Scientist: The target is immunoglobulin domain-containing protein oig-1 from Caenorhabditis elegans: KSSHIEDLDFTDHTNGSPKISRSSYFKQDFRLGYKLKLFCESSGNPRPQIVWYHRGVEVNPDHNRTIRFSIHGDTVSSHLEVDPTSIGDKGEYECVATNLKGSRVKKFLTDYQY

The starting nanobody is: QLQLVESGGGLVQPGGSLRLSCEASGSTSNILATAWYRQAPGKQRELVAWITSIGRIYYADSVKGRFTISRDNAKNTVYLQMNSLRPEDTAIYYCAALVYRPGEVYDHWGKGTPVTVSS

Predicted structure:
Amino acid sequence: KSSHIEDLDFTDHTNGSPKISRSSYFKQDFRLGYKLKLFCESSGNPRPQIVWYHRGVEVNPDHNRTIRFSIHGDTVSSHLEVDPTSIGDKGEYECVATNLKGSRVKKFLTDYQY
Amino acid sequence: QLQLVESGGGLVQPGGSLRLSCEASGSTSNILATAWYRQAPGKQRELVAWITSIGRIYYADSVKGRFTISRDNAKNTVYLQMNSLRPEDTAIYYCAALVYRPGEVYDHWGKGTPVTVSS
Repeated sequence: KSSHIEDLDFTDHTNGSPKISRSSYFKQDFRLGYKLKLFCESSGNPRPQIVWYHRGVEVNPDHNRTIRFSIHGDTVSSHLEVDPTSIGDKGEYECVATNLKGSRVKKFLTDYQY
Repeated sequence: QLQLVESGGGLVQPGGSLRLSCEASGSTSNILATAWYRQAPGKQRELVAWITSIGRIYYADSVKGRFTISRDNAKNTVYLQMNSLRPEDTAIYYCAALVYRPGEVYDHWGKGTPVTVSS
């Protein structure tokens, strides 16, 4: 029996489950102290929501983090911008698109240089 | 581990009301959405109502105007207020959560709470 049964219950057989239609490339390095920009766009019916995570923790807007959303029909786009960046901003980011019919995860890996 | 415990089910006359509660405990961070489903004997489980972490709400057509889903984050509890109940609302009602982990989303289900609408 599979030890990964959780991975199997996120079926998207249903019409309208989220798809990632566009996104930043997987590898997104930044110059320390400058900005990091990540982009994720999802379509679905109903229109999905997008939530950003960094190293498994939800990203919330603050003094150096902004999250913007744009809506076009059944599509939502989201930009995460960190400006200025610091050492702690590296690592795995994920955008998670969710509607009542399912969810989809897109991963990004970031690192910095001085 | 995440645990979901439903309560508030029971026997009620047609036209009556019940409030179901789904209390989450354990690893409650990263819940993306919480939903109520129901399953009557011999039928497929169906979505009743759904509320996301950012507050978007969806209802099945069969319950719109009669049922209200809400969330109390301080108590980690999602409610389903069921008004104007009909015999066809009789079912076992399940609470389910969509949960994020790095790289995946999975669902977690409660054991269910029975609701019977009958004279």

Colleague: All the structures and outcomes we discuss are computed predictions, not measurements.

Scientist: Does the binder mutation Y100L favour binding or disfavour it?

Colleague: It is predicted to disfavour it strongly. In CDR3, Y100 rests against target Y53, G56, E94 and V96 and hydrogen-bonds to E94. With leucine, no reliable pose emerges, perhaps because this patch needs the broad ring, its hydroxyl or both.

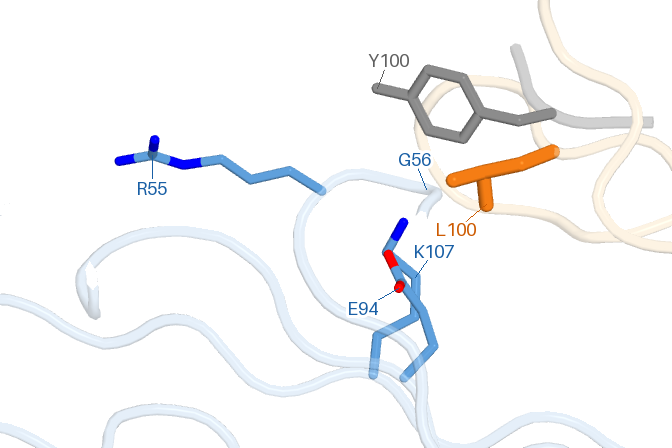
Y100L near target R55, G56, E94 and K107, with the old binder overlaid on the new pose, the old side chain gray, the new orange and target residues blue. Only one of the repeated predictions is pictured each time, with dashes for its possible hydrogen bonds; the text follows the consensus of the predictions, so the two can differ.

Scientist: How should I54N rank against the incumbent, our best design so far?

Colleague: Above it in predicted binding, so it becomes the incumbent. In CDR2, isoleucine only leans on target Q49. Asparagine keeps that contact and adds backbone and side-chain hydrogen bonds. The pose shifts, and binder S53 also bonds to Q49, suggesting that this target amide suits polar partners.

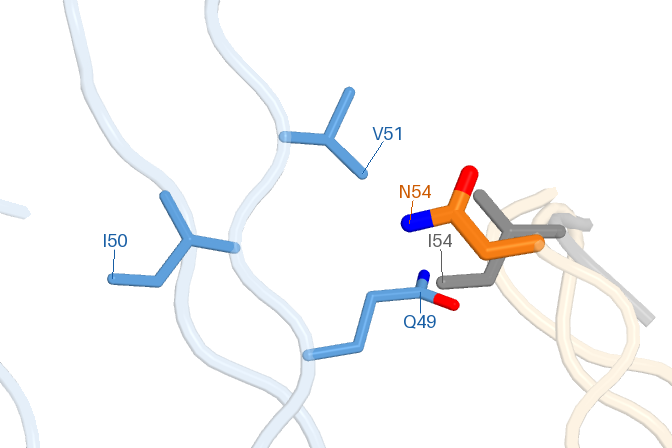
I54N with target Q49, I50 and V51.

Scientist: Is the S53T candidate worse at binding than the incumbent?

Colleague: No, it is predicted to be equivalent, and serine stays. This CDR2 position loses its hydrogen bond to target Q49, and threonine only grazes Q49 and V51. Binder Y100 stops packing against target E94, while binder Y37 gains target I5, E6 and F10, which may compensate.

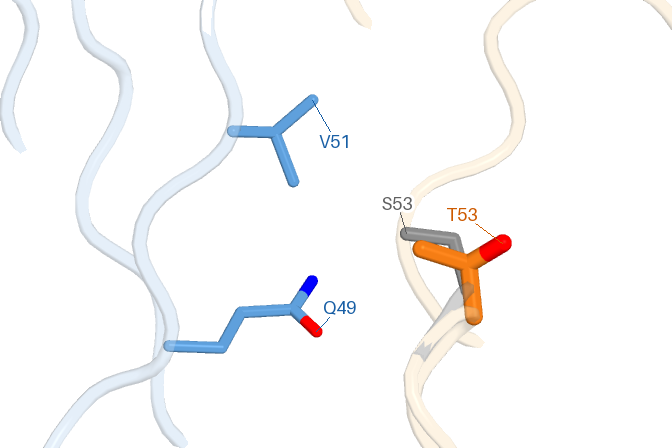
S53T with target Q49 and V51.

Scientist: Does E104S help binding or hinder it?

Colleague: Neither, the predictions suggest, so it is left out. This CDR3 glutamate merely brushes target V105, and serine is similarly peripheral to target D9 and V105. Contacts gained elsewhere, including binder N30 with target Y53 and G56, bring no clear benefit.

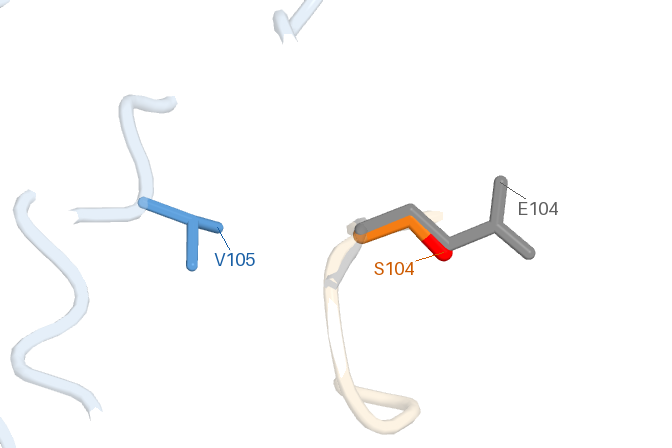
E104S with target V105.

Scientist: Where does Y58N rank?

Colleague: Below the incumbent in modelled binding. Both residues at this CDR2 position touch target L100, but a small polar amide is probably a poorer partner for leucine than an aromatic ring. New framework contacts with target D9 and F10 do not make up the difference.

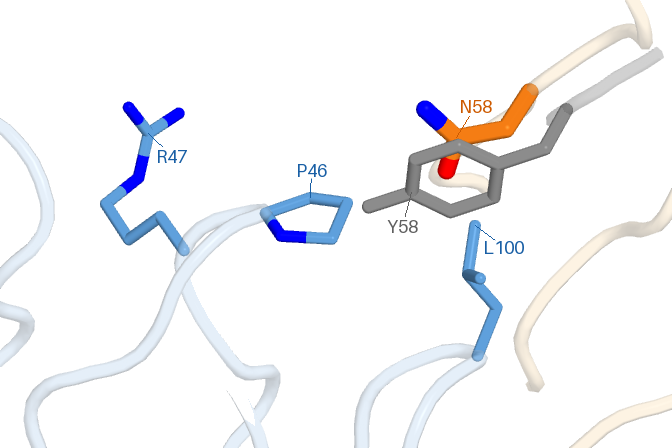
Y58N with target P46, R47 and L100.

Scientist: Is N54Q a worse binder than the incumbent?

Colleague: No, it is predicted to be better, and it is carried forward. Glutamine keeps the backbone hydrogen bond and packing with target Q49, but trades the side-chain bond to Q49 for one to the backbone of target I50. Its extra methylene plausibly supplies the reach.

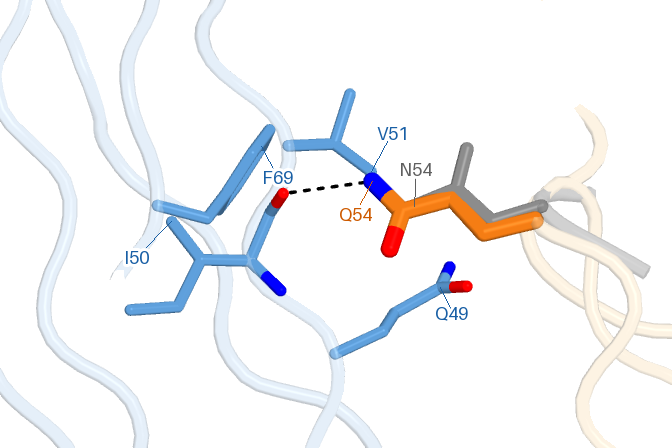
N54Q with target Q49, I50, V51 and F69.

Scientist: Does Y58L favour binding or disfavour it?

Colleague: Neither, as computed, so tyrosine remains. Leucine keeps target L100 and adds F10. Elsewhere, the framework gains target I5 and D7, while binder P102 loses target G56. Set beside asparagine, this suggests that position 58 needs hydrophobic surface more than a ring.

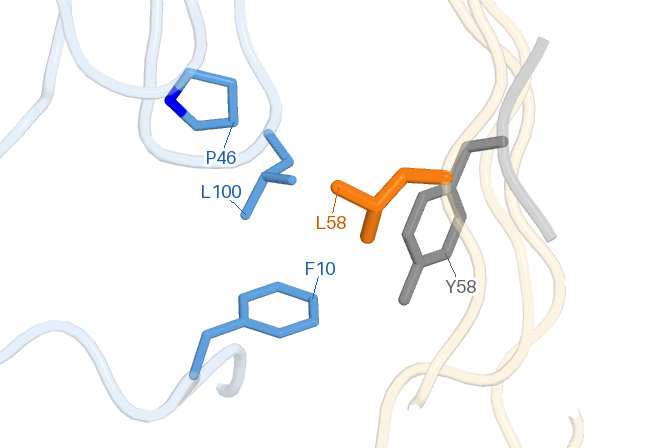
Y58L with target F10, P46 and L100.

Scientist: How does V105H compare with the incumbent?

Colleague: Its predicted binding is far weaker. The binder's CDR3 valine sits against target S103, whereas histidine yields no dependable pose. A larger, more polar ring may fit badly there, though that is an inference.

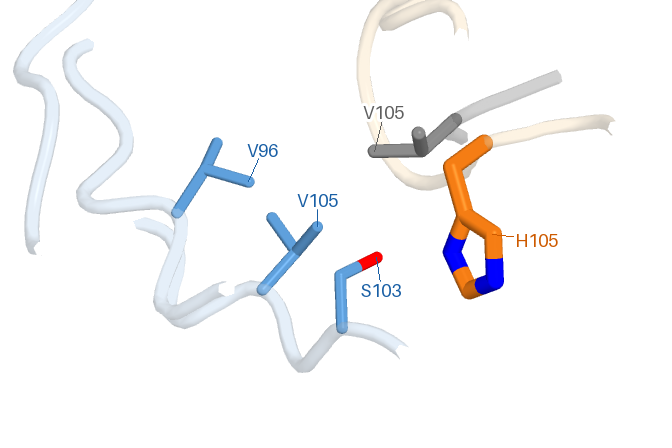
Binder V105H with target V96, S103 and V105.

Scientist: Is the P102F candidate worse at binding?

Colleague: Yes, it is predicted to be far worse. Proline in CDR3 lies against target G56. Phenylalanine keeps that contact and adds target R55, while the framework gains target I5 and D7. These contacts don't explain the drop; proline's rigid ring may be needed to shape the loop.

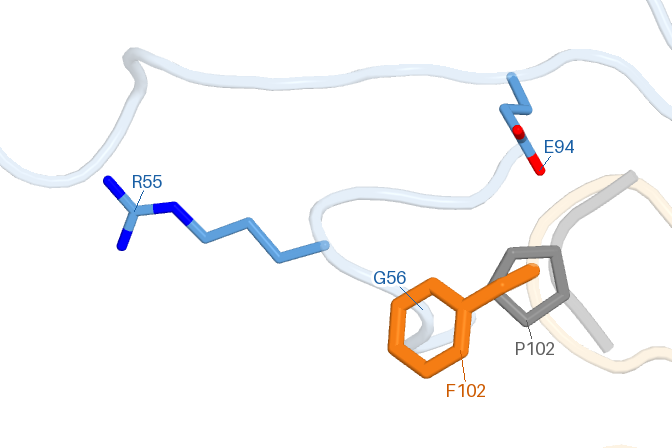
P102F with target R55, G56 and E94, the old binder overlaid on the new pose.

Scientist: Does L32A work for binding or against it?

Colleague: Heavily against it, by prediction. In CDR1, L32 nestles against target V51, Y53 and V96 and makes a backbone hydrogen bond to Q49. The alanine candidate cannot be placed with confidence, probably because a methyl group is too small to cover that hydrophobic patch.

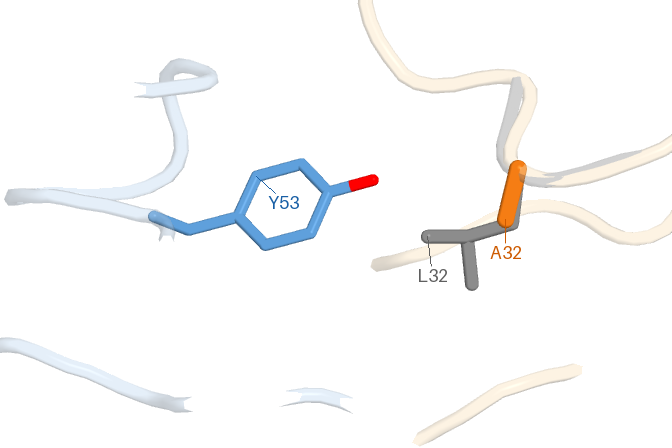
L32A with target Y53, the old binder overlaid on the new pose.

Scientist: How should P102Q be ranked?

Colleague: Far below the incumbent in expected binding. Glutamine gives up proline's contact with target G56 and finds no lasting replacement. Binder Y100 also loses G56, and binder G103 loses its backbone bond to target E94, despite gains elsewhere. Together with phenylalanine, this points to a structural role for proline.

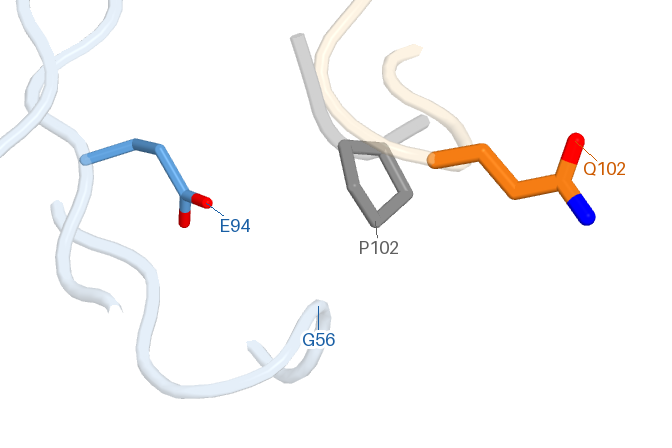
P102Q with target G56 and E94.

Scientist: Does V105R bind less well than the incumbent?

Colleague: Yes, far less well in the predictions. Valine's fit against target S103 gives way to an uncertain pose. Arginine, like histidine, is larger and more polar, so this site seems to prefer something compact and nonpolar.

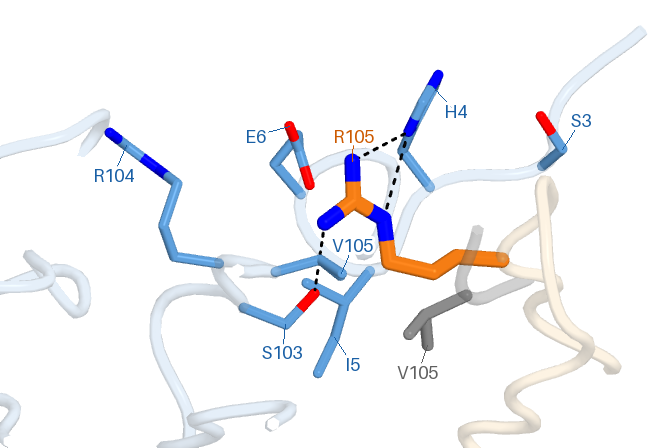
Binder V105R with target S3 to E6 and S103 to V105.

Scientist: Does Q54S favour binding or disfavour it?

Colleague: It is computed to disfavour it. Serine hydrogen-bonds to target Q49, but loses the packing there and the bond to the target I50 backbone. Although some contacts form elsewhere, binder W50 and T52 also lose packing with target N99 and Q49, respectively. Length apparently matters alongside polarity.

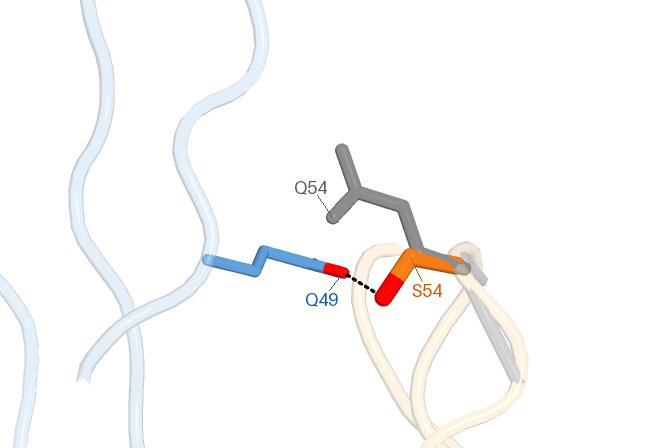
Q54S with target Q49, the old binder overlaid on the new pose.

Scientist: Where does L98R stand against the incumbent?

Colleague: Above it in predicted binding, so it takes over. This CDR3 leucine hardly reaches target T98 and S103. Arginine lies against target G102 and hydrogen-bonds to the backbones of N99 and G102. Its long chain and hydrogen-donating tip probably suit the carbonyls there.

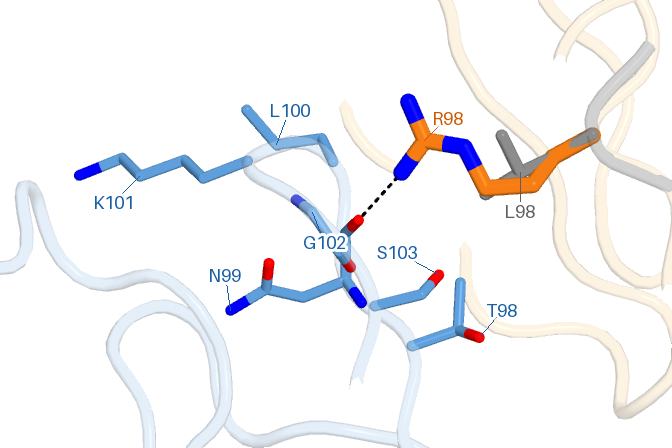
Binder L98R with target T98 to S103.

Scientist: Is R56G worse at binding than the incumbent?

Colleague: No, it is modelled as equivalent, and arginine stays. In CDR2, R56 bonds to the backbone of target R47 but also sits near its positive charge. Glycine makes no persistent contact, and binder Y58 loses target P46. Relief from repulsion may offset those losses.

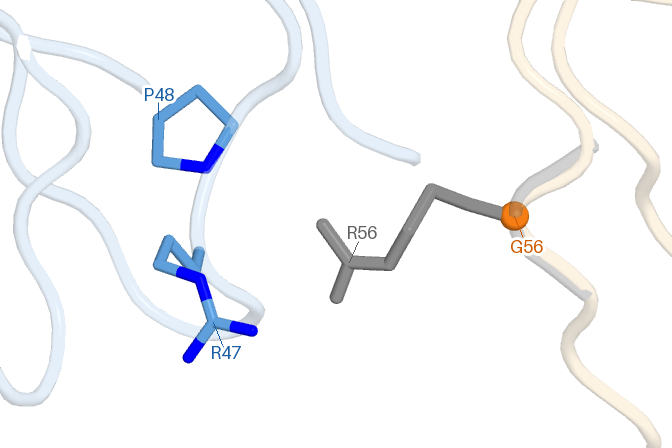
Binder R56G with target R47 and P48.

Scientist: Which design is best overall?

Colleague: The one carrying I54Q, reached through asparagine, and L98R. It is predicted to bind far better than the start, with a confidently modelled interface: QLQLVESGGGLVQPGGSLRLSCEASGSTSNILATAWYRQAPGKQRELVAWITSQGRIYYADSVKGRFTISRDNAKNTVYLQMNSLRPEDTAIYYCAARVYRPGEVYDHWGKGTPVTVSS

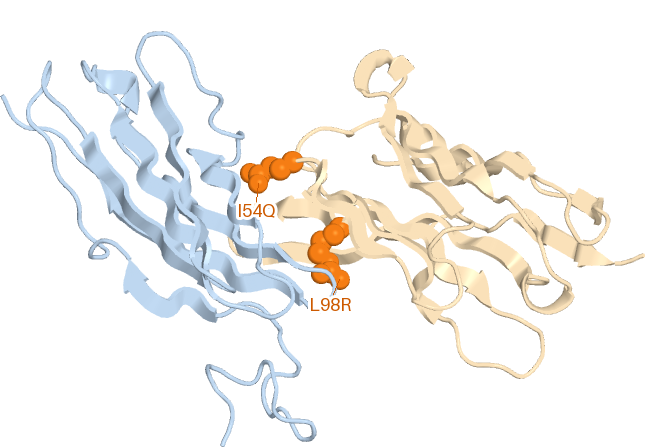
The final complex, with the target pale blue, the binder pale orange and the changed side chains, Q54 and R98, as orange spheres.

Scientist: What does this target want from a binder?

Colleague: The predictions favour substantial hydrophobic side chains around target Y53 and V96, supplied by binder L32 and Y100, with Y100 and the binder G103 backbone bonding to target E94. Target L100 is covered by binder L47, W50 and position 58, where tyrosine or leucine serves.

They also favour long polar side chains that reach the target's backbone: glutamine at binder 54 for target I50, and arginine at binder 98 for target N99 and G102. Binder positions 53, 56 and 104 tolerate the mutations tried.

On the binder, the predictions argue against shrinking L32, swapping Y100 for leucine, shortening Q54 or putting a small polar residue at 58. In CDR3, they favour keeping proline at 102 and avoiding large polar replacements for the compact valine at 105.